Q: What is the target, and where is its site?

A: It is a cupin type-2 domain-containing protein from Novosphingobium endophyticum, possibly just one domain of it. The site spans strands, a helix and nearby loops. The binder is a nanobody, numbered sequentially along its chain. All structures and binding effects here are computed estimates, untested by experiment.

Q: These are the starting sequences.

Target: MPRSDALDFPRGGIQARYIELPKDELLAVYLQQGIPGHDAQGFHRTGTLDLVLLLEGRLRLLLDEGEVVLEPGDVVVQRDTNHAWRAGDDPARCFVVVSRPEDLP

Nanobody: EVQLVESGGGLVQAGGSLGLSCSASGLIFIFNTLGWYRQAPGKQREFVARIYSFGRAEYADTVKGRFTISRDNAKNTVYLQMNSLKPEDTAVYYCSSEFNLRYRYWGQGTLVTVSS

Predicted structure:
């Protein structure tokens, strides 16, 4: 009855949505329950090109090597890397544009 | 296991009102974006309304001003109040729950029929 669709738009399409990322304490609880496509530390890949605008809060973008800290107003272009998000002590709100180009793996 | 169960569908005369509800279980509900979509026979499923975890709602132009989406996190429930119904609103209405644009779940649907 319930279905989980990994990406529900065709290649060449664009989706734009707000998302809210939980604070770290709550994220840890969700990761213990299991989040599809995520490892135990929240690392995942999406198969997409994402433009992520941070609207509220603070975000750390963790990469296989290193990390980037975002403040409100910052934009990152995520090119299908293995990554994890950390919001710290408060939830973060983002606006995300997601693209599924033909030449991504 | 994620489950979404719609209720409230039925037959209603044009100009009337109908309220739909959708109960969710097994979800990280409070951070999911919840929504309603509809599909008329022979047509593609189309967006109707969504409500974000922080309370912002968005509507398709064809229903704006007539439909209202709301959520009650304590009851794990999303609602769609449909007023001023038209025959073209006839469709199967599907509840949806979406995490991070990647993981969308659908209910089984509830039929709404608007007679002229």
């Amino acid at each position: 009855m319930p279905r989980s669709d990994a990406l529900d738009f065709p290649r060449g399409g664009i989706q734009a949505r707000y998302i809210e990322l939980p604070k770290d304490e709550l994220l840890a609880v969700y990761l213990q329950q299991g989040i599809p496509g995520h490892d135990a530390q929240g690392f995942h890949r999406t198969g997409t090109l994402d433009l992520v605008l941070l609207l509220e809060g603070r975000l750390r973008l963790l990469l296989d090597e290193g990390e980037v800290v975002l403040e409100p107003g910052d934009v990152v272009v995520q090119r299908d890397t293995n990554h994890a998000w950390r919001a710290g002590d408060d939830p973060a709100r983002c606006f995300v544009v997601v693209s599924r180009p033909e030449d991504l793996p | 296991e994620v489950q979404l169960v719609e209720s409230g569908g039925g037959l209603v005369q044009a100009g009337g009102s109908l309220g739909l509800s959708c109960s969710a279980s097994g979800l990280i509900f409070i951070f999911n974006t919840l929504g309603w979509y509809r599909q008329a026979p022979g047509k593609q499923r189309e967006f109707v309304a969504r409500i974000y975890s922080f309370g912002r709602a968005e509507y398709a132009d064809t229903v704006k001003g007539r439909f209202t989406i709301s959520r009650d996190n304590a009851k794990n429930t999303v609602y769609l109040q449909m007023n001023s119904l038209k025959p073209e609103d006839t469709a199967v209405y599907y509840c949806s729950s979406e995490f991070n644009l990647r993981y969308r779940y659908w209910g089984q649907g509830t039929l709404v029929t608007v007679s002229s």

What does trial 1, F54Y in CDR2, do?

A: It is expected to reduce affinity sharply. F54 rests against the target's Y18 and R93, whereas the variant has no reliable modeled pose. The added hydroxyl may be hard to accommodate there. The starting design stays.

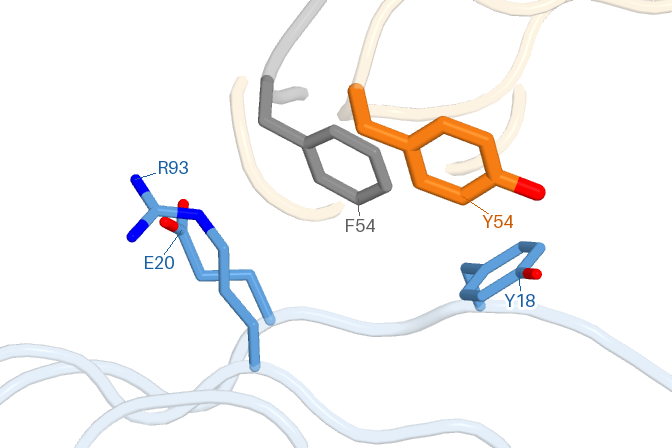
F54Y near target Y18, E20 and R93, with the old side chain gray, the new one orange and target residues blue. Throughout, dashed lines are the polar contacts of just the one model drawn; the description keeps to bonds found in a majority of the models.

Q: Trial 2 combines R50D and F54E in CDR2 with R102Y and Y105S in CDR3. What follows?

A: A large drop in affinity is expected, so the set is discarded. The original residues touch the target's R17, Y18, R93, T46, R3 and S4. R50D removes a like-charge pairing with target R17, yet no convincing pose emerges, and no single change can be blamed.

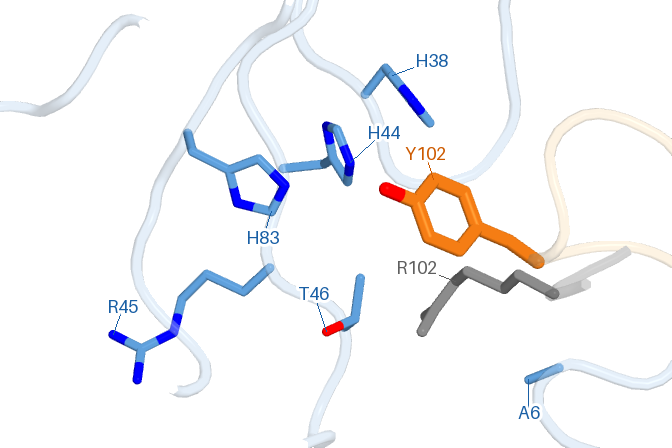
R102Y overlaid on the earlier pose, near target H44, R45 and T46.

Q: And trial 3, F54N?

A: This is expected to reduce affinity greatly and is not kept. The model cannot place the binder with certainty. A small polar amide probably cannot replace the ring lying against target Y18 and R93.

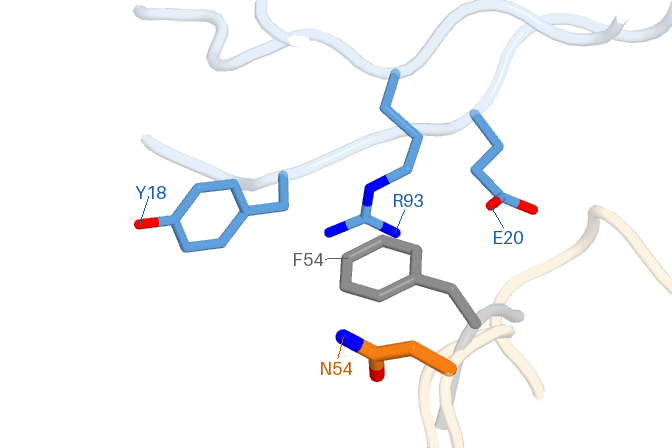
F54N beside target Y18, E20 and R93.

Q: What about F54G in trial 4?

A: Expected affinity falls steeply, with no dependable pose. Glycine leaves no side chain to meet target Y18 and R93. Together with the tyrosine and asparagine results, this suggests a need for a fully nonpolar ring. F54 stays.

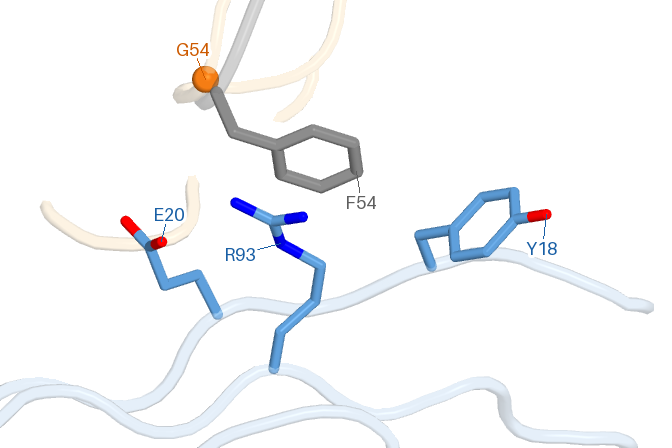
F54G overlaid on the earlier pose, with target Y18, E20 and R93.

Q: Trial 5 makes E98W in CDR3. What happens?

A: The change is expected to reduce affinity severely and is dropped. E98 forms a salt bridge with target R17, which a bulky, neutral tryptophan cannot do. That loss may be why the pose becomes uncertain.

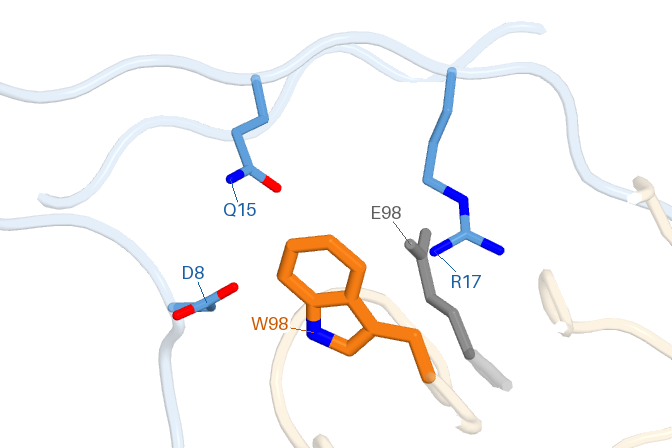
E98W near target D8, Q15 and R17.

Q: How does trial 6 fare, with L27I and N32L in CDR1 and R102A and Y103F in CDR3?

A: The set is expected to enhance affinity and becomes the best design so far. Neither CDR1 position had a steady contact, but I27 now meets target Y30, and L32 grazes target E20 and Y30. Position 102 shifts from target T46 to H44. F103 gives up tyrosine's hydrogen bond to the target's P36 backbone but lies against its R3, S4, I35 and P36.

Elsewhere, binder T33 gains a hydrogen bond to target E20, while binder F31 leaves target E20 and Y30. Better nonpolar packing may contribute, though no change can be credited alone.

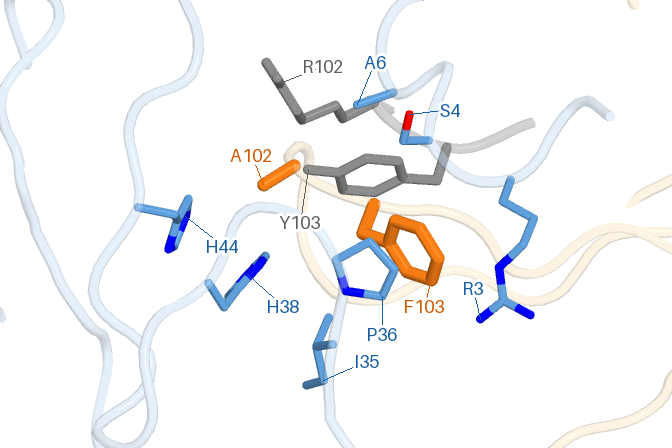
Y103F and R102A near target I35, P36, H38 and H44.

Q: What comes of trial 7, T33D in CDR1?

A: It is expected to reduce affinity relative to the best design so far, so T33 stays. Threonine hydrogen-bonds to target E20, with backbone bonding also involved, while aspartate only brushes target Y18. Binder S53 loses its backbone bond to E20 too. Repulsion between the acidic side chains is a likely cause.

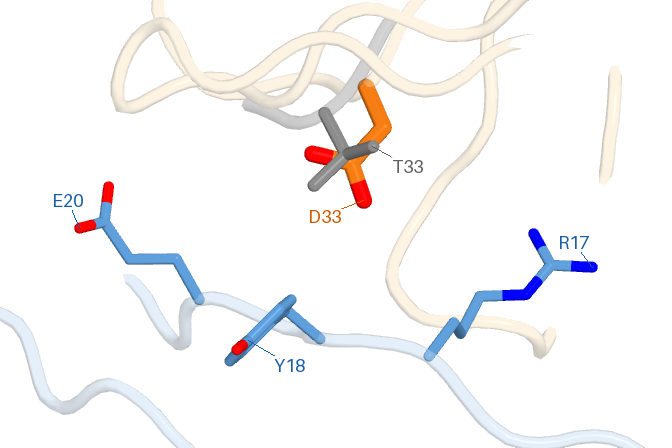
T33D with target R17, Y18 and E20.

Q: And R56L in CDR2, for trial 8?

A: Affinity is expected to stay about the same, and the change is not adopted. Both residues lean on target Y18, suggesting that this contact relies on the carbon chain more than the charge.

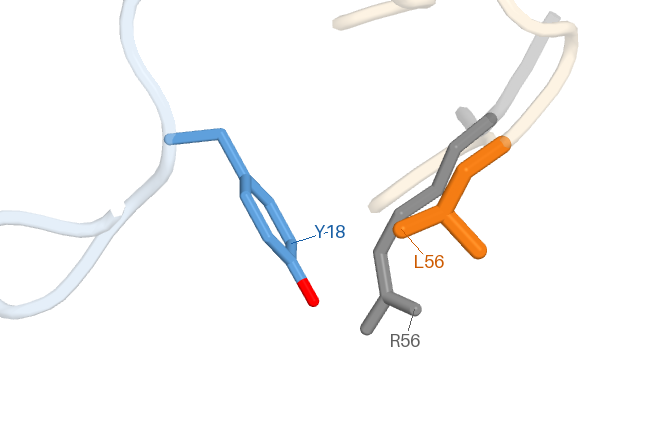
R56L beside target Y18.

Q: Trial 9 is Y52W, also in CDR2. What is the result?

A: A marked reduction in affinity is expected, and Y52 remains. Tyrosine hydrogen-bonds to the target's Y18 backbone and sits against its Y18 and E20. Tryptophan yields no trustworthy pose, perhaps because it is larger and lacks the hydroxyl.

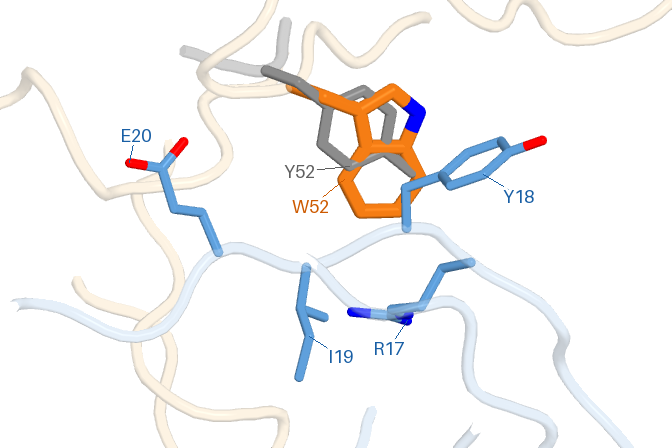
Y52W near target R17, Y18, I19 and E20.

Q: What does L32R in CDR1 do in trial 10?

A: It is expected to reduce affinity heavily and is set aside. L32 only skims target E20 and Y30. Arginine might in principle pair with that glutamate, but the binder finds no settled pose. Such light contacts do not explain so large an effect.

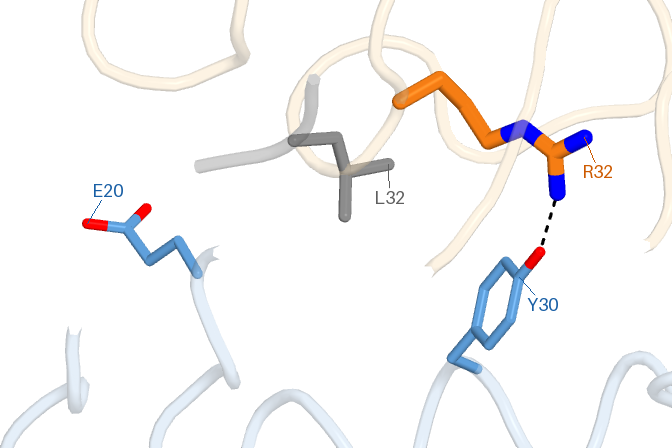
L32R near target E20 and Y30.

Q: And trial 11, E98K in CDR3?

A: Expected affinity plunges, so E98 is retained. Lysine puts a positive charge where the salt bridge to target R17 was, and no reliable pose results. As with tryptophan, the missing acid is a plausible reason.

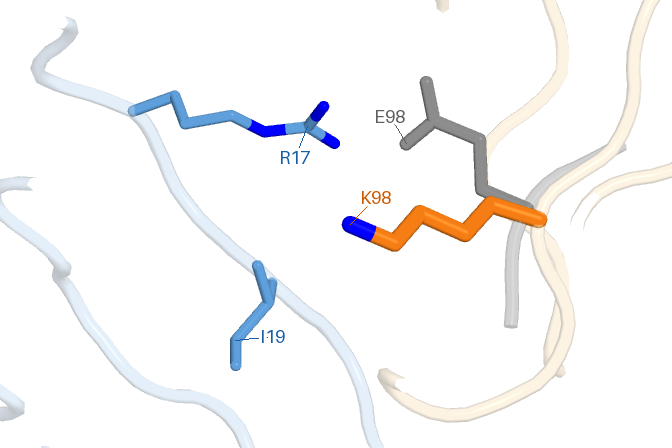
E98K overlaid on the earlier pose, near target R17 and I19.

Q: How does A102N in CDR3 compare in trial 12?

A: Little difference in affinity is expected, and A102 stays. Alanine touches target H44, whereas asparagine reaches target L7 and T46. These loop contacts seem roughly interchangeable.

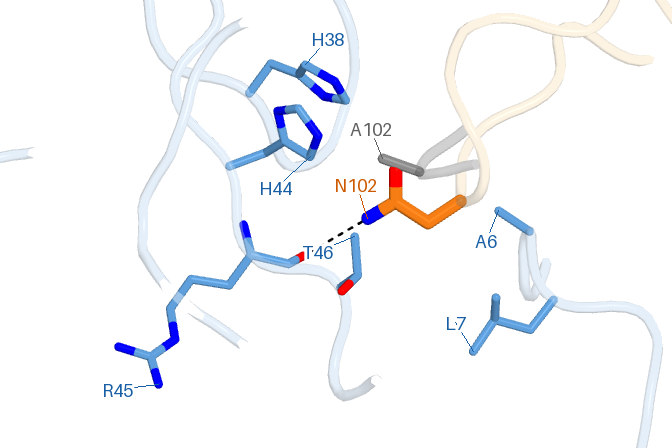
A102N among target L7, H44 and T46.

Q: Trial 13 makes F99L in CDR3. What follows?

A: This is expected to enhance affinity, giving a new best design so far. Leucine keeps phenylalanine's contacts with target Y30 and I35. Binder framework residue F47 gains contact with target D8, while CDR1 loses backbone hydrogen bonds to target Q33 and Y30 and a contact with target L26. The smaller side chain may fit this nonpolar patch more easily, but the contacts alone do not explain the gain.

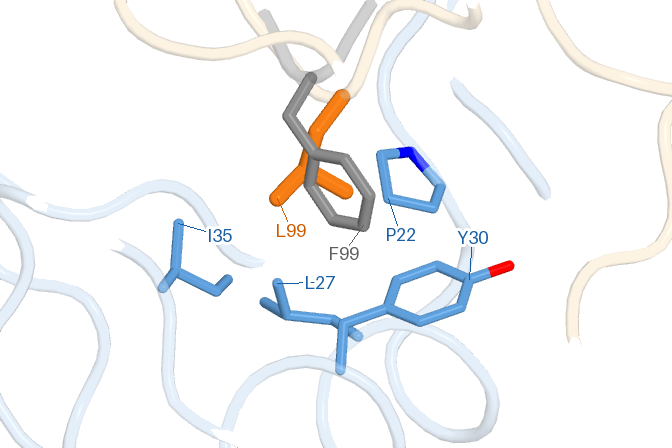
F99L with target P22, L27, Y30 and I35.

Q: What about trial 14, with I27L in CDR1, S53D and F54Y in CDR2, and L101F in CDR3?

A: Together they are expected to reduce affinity drastically, and none is kept. With no credible pose, the new contacts are unknown. Beforehand, I27 meets target Y30, S53 hydrogen-bonds to target E20, F54 covers target Y18, E20 and R93, and L101 touches target I19 and V98. F54Y is unfavorable alone in trial 1, and D53 could repel E20, but their shares cannot be separated.

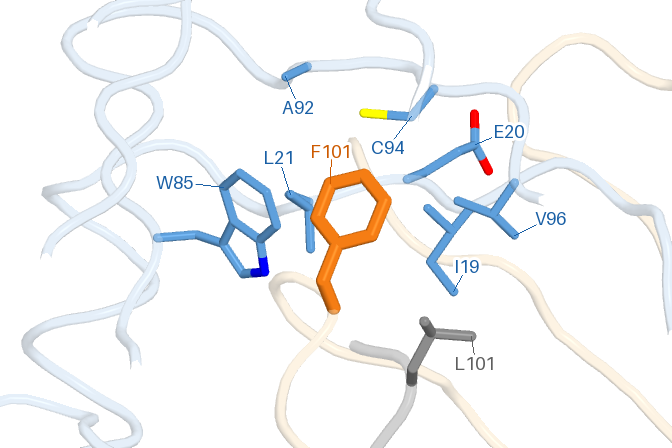
L101F overlaid on the earlier pose, near target I19, L21 and V96.

Q: And F103M in CDR3, in trial 15?

A: Lower affinity is expected, so F103 remains. Its ring rests on target I35 and P36, while methionine keeps I35 but trades P36 for H38. A flat ring probably suits the proline better than a flexible chain does.

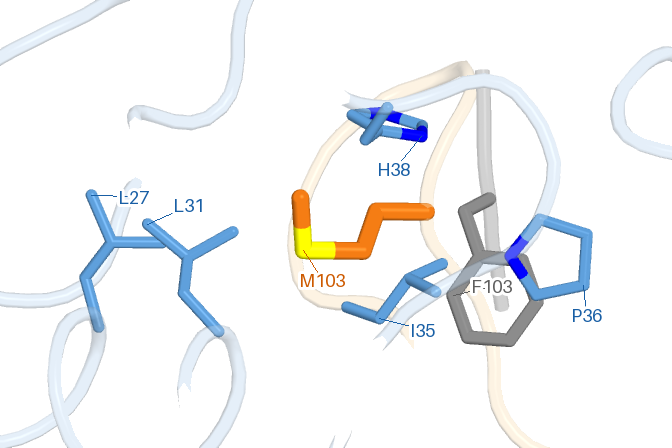
F103M near target I35, P36 and H38.

Q: Trial 16 combines F31Y in CDR1, S53R and F54G in CDR2, and F103P in CDR3. What happens?

A: The combination is expected to reduce affinity greatly and is discarded. F31 touches target P91, S53 bonds to target E20, and F54 and F103 supply the ring contacts just described. The variant has no dependable pose. F54G could be enough, given trial 4, so little can be inferred about the others.

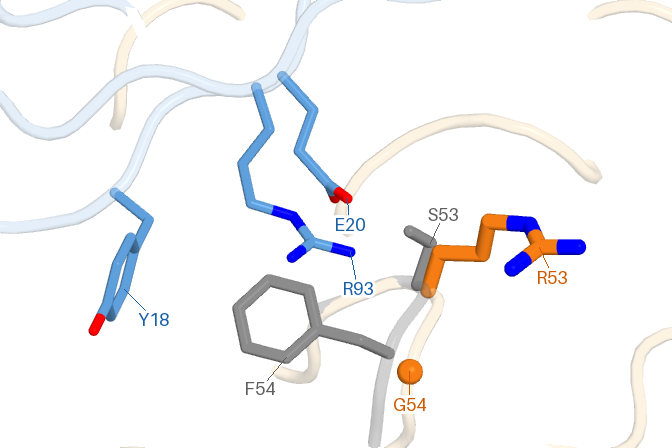
S53R and F54G overlaid on the earlier pose, with target Y18, E20 and R93.

Q: What does F31L in CDR1 do in trial 17?

A: It is expected to enhance affinity and is carried forward. F31 touches target P91, whereas leucine has no lasting target contact. However, neighboring binder L32 now settles against target E20, L21 and P22. The benefit may be indirect, with the smaller residue letting the loop seat better.

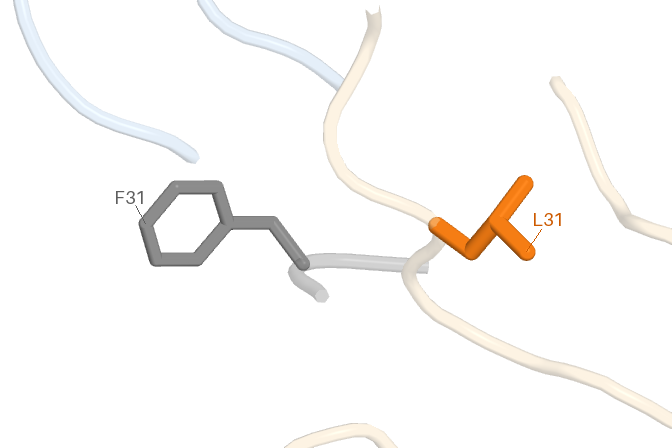
F31L with the old binder overlaid on the new pose, and no target residue close enough to be drawn.

Q: Which design is best overall?

A: The one from trial 17, carrying L27I, F31L, N32L, F99L, R102A and Y103F. It is expected to have much higher affinity than the start, and its interface is modeled with confidence.

Final nanobody: EVQLVESGGGLVQAGGSLGLSCSASGIIFILLTLGWYRQAPGKQREFVARIYSFGRAEYADTVKGRFTISRDNAKNTVYLQMNSLKPEDTAVYYCSSELNLAFRYWGQGTLVTVSS

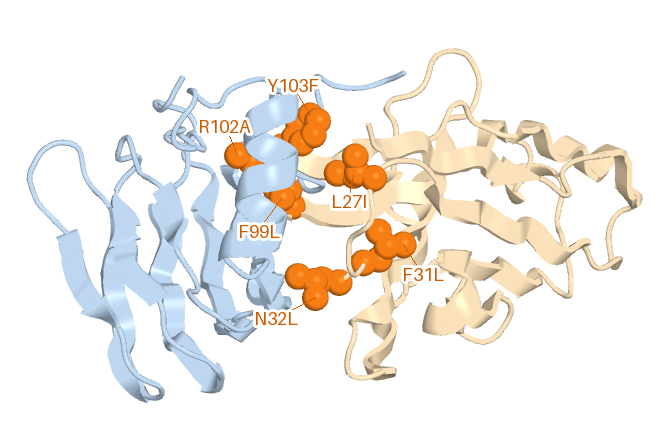
The final complex, with the target pale blue, the binder pale orange and side chains differing from the start as orange spheres.

Q: What does this target want from a binder?

A: Along the target strand from R17 to E20, the predictions favor an acidic binder residue at 98 for R17, tyrosine at 52 and phenylalanine at 54 against Y18, and small, neutral hydrogen-bonding residues, T33 and S53, for E20.

Nearby, they favor nonpolar packing: binder L99 against target Y30 and I35, binder F103 against target I35 and P36, and binder L32 against target L21 and P22, apparently helped by leucine at 31. Binder positions 56 and 102 tolerate the single changes tried.

The predictions argue against losing the acid at 98, adding one at 33, or placing tryptophan at 52, arginine at 32 or methionine at 103. They also disfavor every replacement tried for F54, even tyrosine.